# Reshaping a minibinder's interface with a Streptomyces protein

The target is a phage ABA sandwich domain-containing protein from Streptomyces.

Target sequence: MTAPDRVVVWLREAMDAAWRDAEAATSGPWHVTEYVAGSDYGFDAGVGTAPGEVDVVGHGYEGGGCERVQDARHIVRHNPHAVLRRIAADRELLDWGNWPGGGPDSRDAYEWAVRLLAEGWGWTEETT

Starting binder sequence: MSRRSYADLTPAERRRDRRERIRRIALRLIEIKREAQAARERGGPDAAAELARLRQRFRRVLQ

This is the structural model for those sequences.
């Protein structure tokens, strides 16, 4: 197996794992629910499937949530639907590049683009 | 003598020129992927047609 083939295989496996996690997660749009300062065990925010809800990230019987609202905002930005759309686009880059034509510069450019994509997913020289 | 032909480039200049071409091609491919992601996020009745046009543009870049 060539080095570029190893990157593609690794990337597809990483995307498949992330896809399964996103499909299993609580669906629907996610929202930040900000708590009143100092009233909920030192947490600033939760995450829910509707405004005011905390059914994704919230306090249980003993408390819980995000210490910082910024963490809740980050979680919401990367909700399951956003992840699935990203993976679908990344998979299409791999599938669309399965083209028999093109010169060596185009093929090198495609391989470089796939490497950059894989590095964004967490691929490193040590994973080879 | 104001324009240089490919034959006038040094080996180092040729390697730099090729790397720049490769970078430009890769950036175009990445931009098409970003547009495909945006089309999927918008959805609606036009999404399939948008993705088909993006796929064709992607293939043209690879040619």
């Amino acid at each position: 197996m060539t080095a570029p083939d190893r990157v593609v295989v690794w990337l597809r496996e990483a995307m498949d794992a992330a896809w399964r996690d996103a499909e299993a997660a609580t669906s629907g749009p996610w929202h930040v629910t900000e708590y009143v300062a100092g009233s909920d065990y030192g947490f600033d925010a939760g995450v829910g499937t509707a405004p005011g809800e905390v059914d994704v990230v919230g306090h249980g019987y003993e408390g819980g949530g995000c210490e910082r609202v910024q963490d809740a905002r980050h979680i919401v930005r990367h909700n399951p639907h956003a992840v699935l759309r990203r993976i679908a686009a990344d998979r299409e880059l791999l599938d669309w590049g399965n083209w028999p034509g093109g010169g060596p510069d185009s093929r090198d450019a495609y391989e470089w683009a796939v490497r950059l994509l894989a590095e964004g997913w967490g691929w490193t020289e040590e994973t080879t | 003598m104001s324009r240089r032909s490919y034959a006038d480039l040094t080996p180092a200049e040729r390697r730099r020129d090729r790397r720049e071409r490769i970078r430009r091609i890769a950036l175009r491919l990445i931009e098409i992927k970003r547009e495909a992601q945006a089309a999927r996020e918008r959805g609606g009745p036009d999404a399939a047609a948008e993705l088909a046009r993006l796929r064709q543009r992607f293939r043209r870049v690879l040619q």

All structures here are predictions, and every effect on binding is computed from them rather than measured.

## Charged contacts and the two binder helices

Design 1, R18Q/E41Q/R59L, scores below the starting binder. In the starting model, binder R18 forms salt bridges with target D105 and D108, and binder E41, farther along the first helix, pairs with target R85. On the second helix, R59 hydrogen-bonds to the backbone of target W96. The neutral replacements cannot form salt bridges, and leucine has no side-chain hydrogen-bond donor. Any of these losses could matter, but the variant cannot be placed reliably on the target. The starting binder remains the working design.

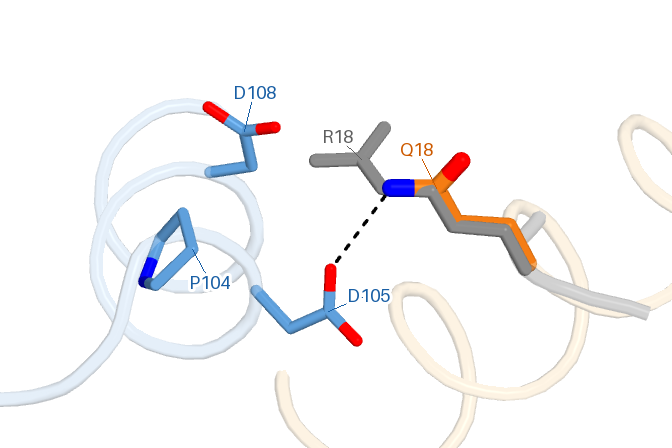
R18Q beside target P104, D105 and D108, with the old side chain in gray, the new one in orange and target residues in blue. Each close-up shows one of several predicted models, with close polar atoms joined by dashes; some don't hold up in repeat predictions, and the text doesn't count them.

Design 2, A26D/L54V/V61M, is predicted to weaken binding. Binder A26 originally rests on target A109, L54 lies against target W96, and V61 only grazes target S106. The new binding mode is uncertain. Placing a charged aspartate against a nonpolar surface is a plausible cost, though the shorter side chain at 54 or the longer one at 61 could contribute.

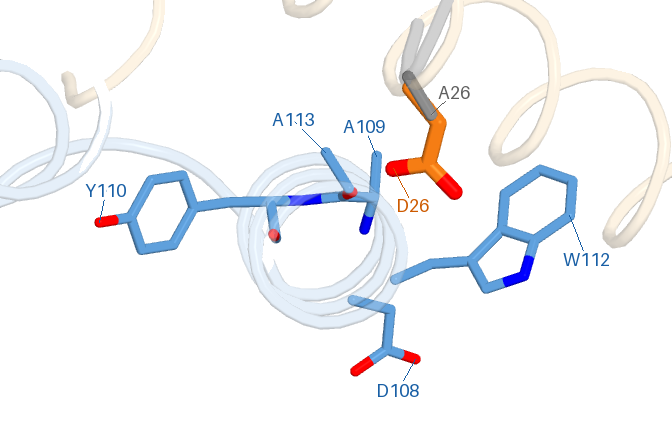
A26D overlaid on the earlier pose, near target A109, W112 and A113.

Design 3, I22V/K33R/Q37H, brings a large predicted gain. Binder V22 keeps the isoleucine's contacts with target D105, D108 and A109 and adds W112. Binder R33 preserves the salt bridge to target D90 and the contact with L93, while trading A89 for L117. Binder H37 still meets target A89, and now also touches R86 and hydrogen-bonds to D90.

Target D90 thus has two polar partners, a helical turn apart, which may hold this stretch more precisely. The substitutions arrive together, so none can take sole credit. All three enter the working design.

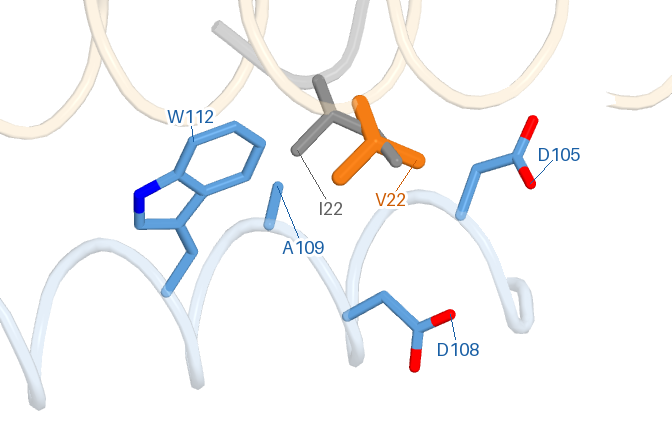
I22V among target D105, D108, A109 and W112.

## Along the first helix

Design 4, R19Q, scores level with the working design and is not kept. Binder R19 only brushes target W112, and glutamine finds no lasting partner. Binder I25 picks up a contact with target S106, to no evident benefit. The charge at 19 appears dispensable in this setting.

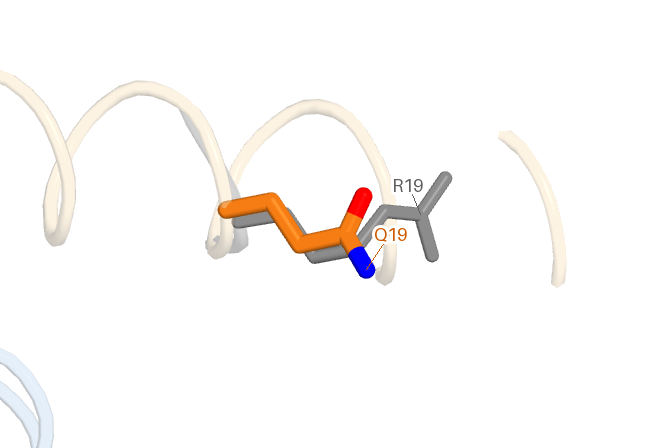
R19Q, with no target residue near enough to be drawn.

For design 5, A26N/R33K/R40K, the predicted loss is large. In the working design, binder A26 sits against target A109 and W112, R33 pairs with target D90, and R40 pairs with target E92. The variant has no trustworthy placement. Both lysines retain a positive charge, so charge alone seems insufficient. Asparagine may crowd the space that alanine fills, or lysine may miss interactions available to arginine's broader tip.

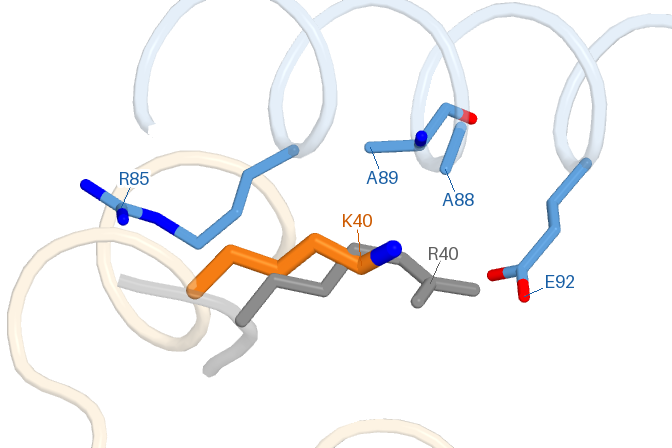
R40K facing target R85, A88, A89 and E92.

Design 6, R40V, leaves predicted binding about the same. Binder R40 lies along target A88 and A89 on its way to E92, whereas valine touches only target R85. Binder I25 also loses contact with target D105. The salt bridge to E92 seems to offer little net advantage over a small nonpolar contact, perhaps because water competes for the charges. The working design keeps R40.

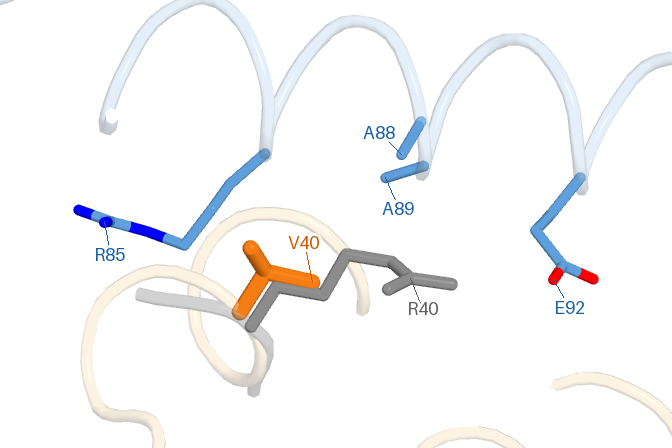
R40V next to target R85, A88, A89 and E92.

Design 7, A12D/V22I/R33A, scores far below the working design. Binder position 12 has no stable contact before or after, and isoleucine at 22 gives up target W112. Alanine at 33 still touches target L93 but loses L117 and the salt bridge to D90. New contacts from binder H37 and E41 to target R85 do not make up the difference. The contacts point toward positions 22 and 33 without separating their effects.

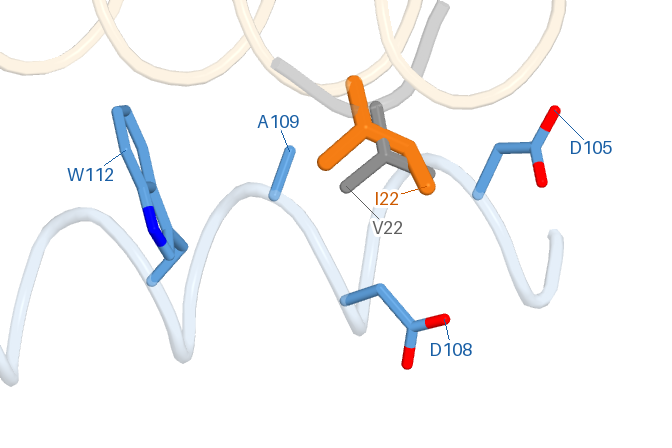
V22I with target D105, D108, A109 and W112.

In design 8, R18F alone is expected to reduce affinity sharply. Binder R18 pairs with both target D105 and D108, and a phenyl ring offers those carboxylates neither a positive charge nor conventional hydrogen bonds. The model no longer settles on a binding mode, which suggests that this arginine helps position the helix.

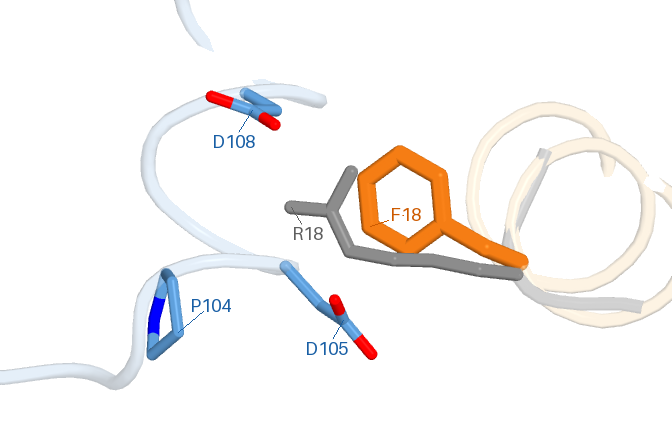
R18F superimposed on the earlier pose, beside target P104, D105 and D108.

## The second helix, the tail and the first-helix face

Design 9, R55F/F58L/R59Q, gives a large predicted loss. All three original side chains meet target W96. Binder R55 lies against it, R59 hydrogen-bonds to its backbone, and F58 nestles among it and target L93 and Y110. Leucine may fill that hydrophobic site less well than phenylalanine, but the variant's placement is too uncertain to show which change matters.

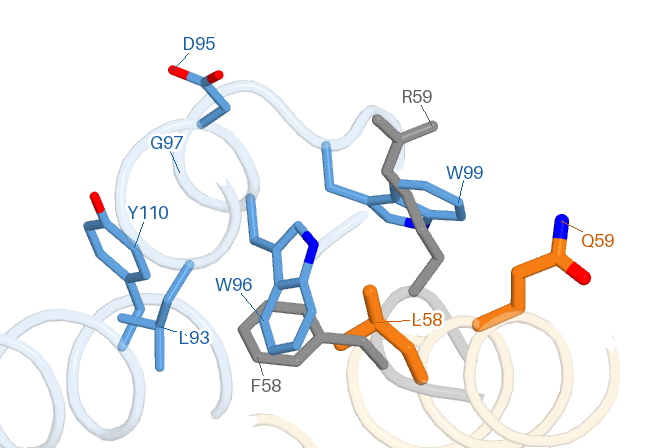
F58L and R59Q near target L93, W96, W99 and Y110.

Design 10, R21Y/L54Y/Q63H, is predicted to weaken binding greatly. Beforehand, binder R21 forms a salt bridge with target D105, L54 touches target W96, and the terminal Q63 rests on target W99. No dependable complex emerges afterward. Lost charge pairing at 21 and excess bulk at 54 are both reasonable suspects.

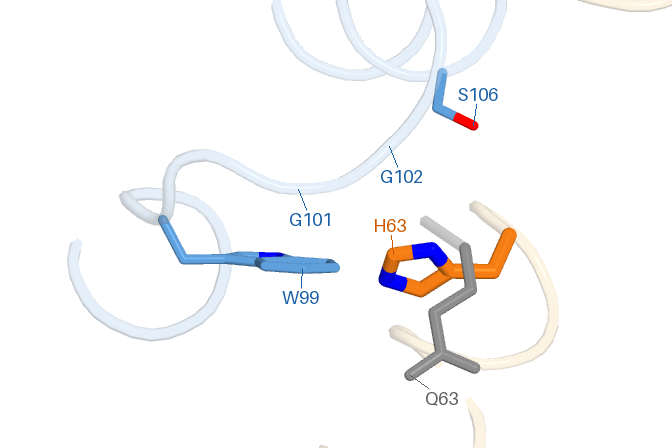
Q63H laid over the earlier pose, with target W99, G101, G102 and S106.

Design 11, V22I/R33A/H37R, also falls far below the working design. It repeats two substitutions from design 7 and replaces binder H37 as well, so both existing partners of target D90 are gone. Arginine at 37 could in principle pair with that aspartate, but it would also bring positive charge near target R85 and R86. The predicted arrangement is too doubtful to show either effect.

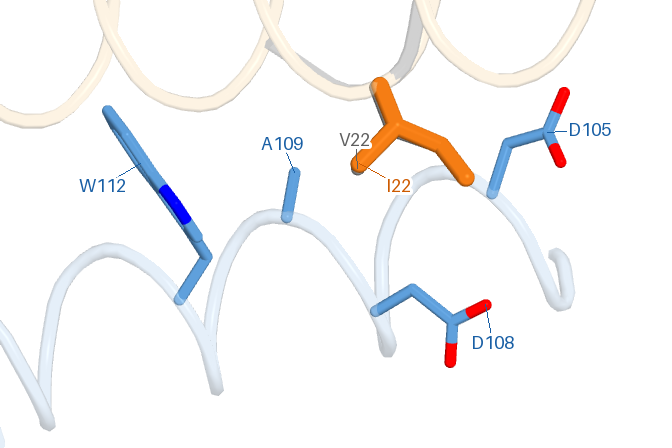
V22I alongside target D105, D108, A109 and W112.

Design 12, I25Y/H37W/Q63M, is expected to reduce affinity. Binder I25 sits on target D105 and A109, while tyrosine only skims A109. Tryptophan at 37 lies against target R85 and R86 without the histidine's hydrogen bond to D90. Methionine at 63 leaves target W99 for a faint contact with S106. Some contacts form elsewhere, but binder F58 loses target Y110, and binder R59 loses its bond to the target's W96 backbone. The larger rings may shift how both helices sit.

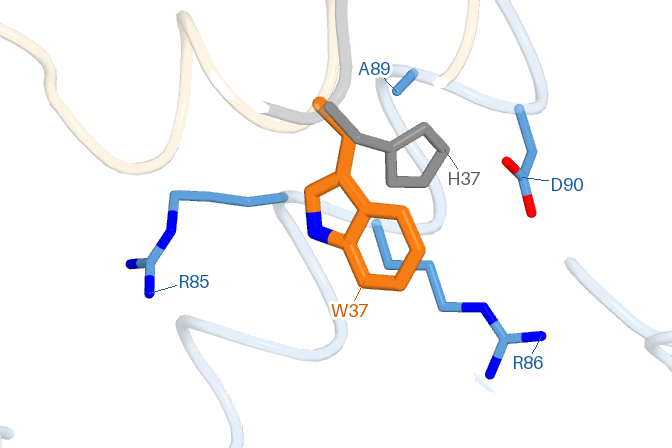
H37W beside target R85, R86, A89 and D90.

With E41D/R55L/Q63H, design 13 shows a large predicted loss. The original binder residues contact target R85, W96 and W99, respectively. Aspartate has less reach than glutamate, and leucine removes a positive charge, but without a credible model of the complex the contacts do not explain so large a drop. Design 3 is still the working design.

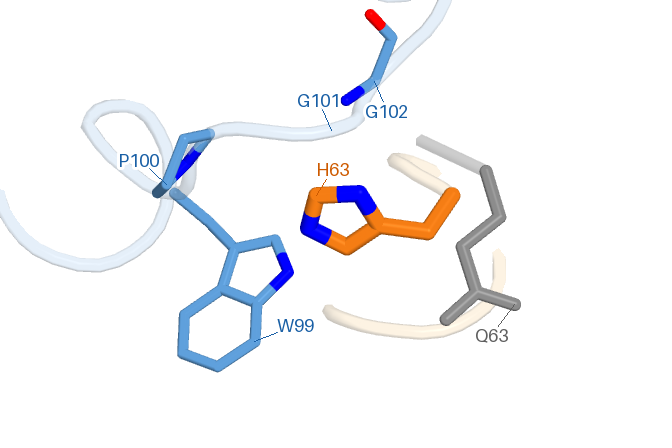
Q63H near target W99, P100, G101 and G102.

## The surface around target A109

Design 14, I25M, is predicted to strengthen binding substantially. Methionine keeps the contacts with target D105 and A109 and extends to S106. Nearby, binder R19 settles against target W112 and binder A26 gains target A113, although the salt bridge from binder E41 to target R85 disappears.

This gain belongs to a single substitution. A flexible, unbranched side chain may follow the target surface better than branched isoleucine or the rigid tyrosine of design 12, allowing its neighbors to sit closer. M25 joins the working design.

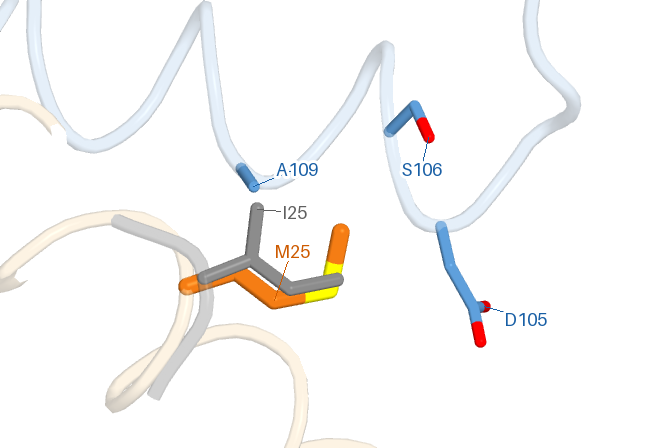
I25M against target D105, S106 and A109.

Design 15, R19K/A26I/L29F, scores far below the new working design. Before the change, binder A26 fits among target A109, W112 and A113, with R19 on target W112 and L29 on target A113. The variant cannot be positioned with confidence. Enlarging both 26 and 29 may hold the helices apart. That would fit the losses with aspartate and asparagine at 26, although each came with other substitutions.

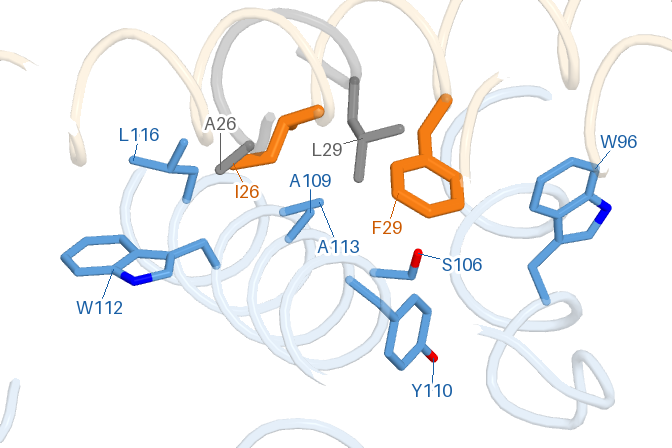
A26I and L29F facing target A109, Y110, W112, A113 and L116.

Design 16, V22T/H37Y/R59Y, is expected to reduce affinity greatly. Threonine resembles valine in shape but is more polar, and both it and binder M25 lose contact with target D105. Binder Y37 touches target R85, R86 and A89 but makes no hydrogen bond to D90. Binder Y59 lies on target W96 and W99 without the arginine's backbone bond. Binder E41 regains its salt bridge to target R85, which is evidently not enough to compensate.

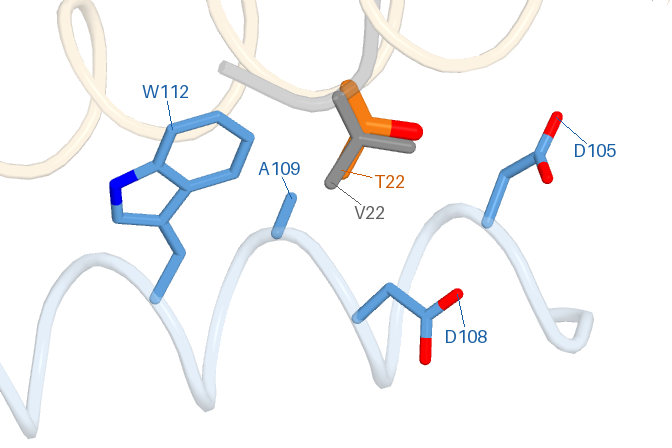
V22T among target D105, D108, A109 and W112.

## The ends of the interface

Design 17, R40Y/R55K/R59N, scores above the working design. Binder R40 touches target A89 and pairs with E92. Tyrosine spreads across target R85, A88, A89 and E92, replacing the salt bridge with a hydrogen bond. Binder K55 keeps the contact with target W96, while N59 has no persistent partner.

The ring's broader coverage is the likeliest source of the gain, given that the small valine at 40 made no difference, but R40Y is not tested alone. The result also suggests that the hydrogen bond from R59 is dispensable here. All three substitutions are carried forward.

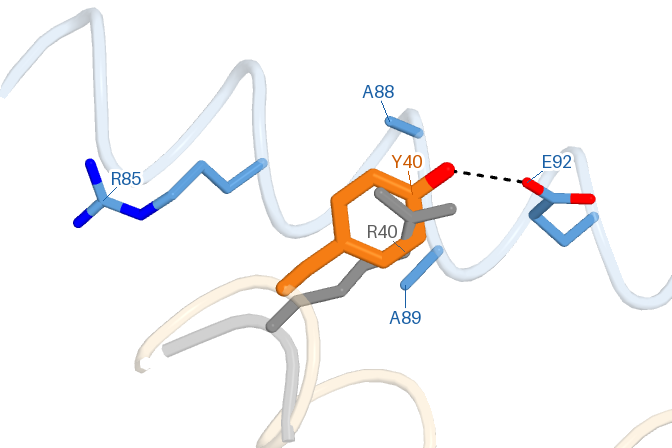
R40Y with target R85, A88, A89 and E92.

Design 18, R18L, produces a large predicted loss. Leucine cannot reproduce the salt bridges from binder R18 to target D105 and D108, and the binding geometry becomes uncertain. Together with R18F and the glutamine in design 1, this points to a need for positive charge at 18, or for arginine in particular.

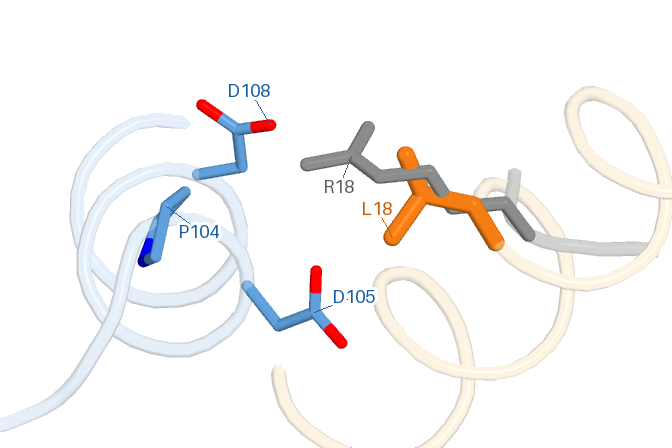
R18L beside target P104, D105 and D108.

## The whole interface

Design 17 is the best overall, scoring far above the starting binder with a confidently predicted interface. It carries I22V/I25M/K33R/Q37H/R40Y/R55K/R59N.

Final binder sequence: MSRRSYADLTPAERRRDRRERVRRMALRLIEIRREAHAAYERGGPDAAAELARLKQRFNRVLQ

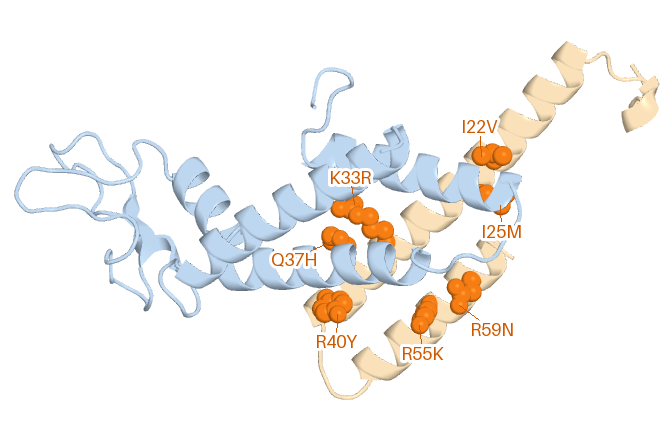
The final complex, with the target in pale blue, the binder in pale orange and side chains that differ from the start as orange spheres.

The predictions favor a first helix with a close-fitting nonpolar middle between two polar anchors. At one end, binder R18 pairs with target D105 and D108, supported by binder R21 on D105. At the other, binder R33 and H37 share target D90. Between them, the preferred side chains are a compact valine at 22, a flexible methionine at 25 and a small alanine at 26, all around target A109, with binder L29 and I30 covering target A113. The evidence is most direct for R18 and M25, where single substitutions isolate the effect.

Beyond this stretch, the best model has a tyrosine at binder position 40 that covers the target helix and hydrogen-bonds to its E92. On the second helix, nonpolar L54, aromatic F58 and the long side chain of K55 gather around target W96.

The predictions argue against removing the charge at binder position 18 and, less directly, against enlarging 26, placing a ring at 25, shrinking 58 or taking away the partners of target D90. The salt bridges from binder positions 40 and 41 and the hydrogen bond from 59 appear more expendable, and can be given up when packing improves.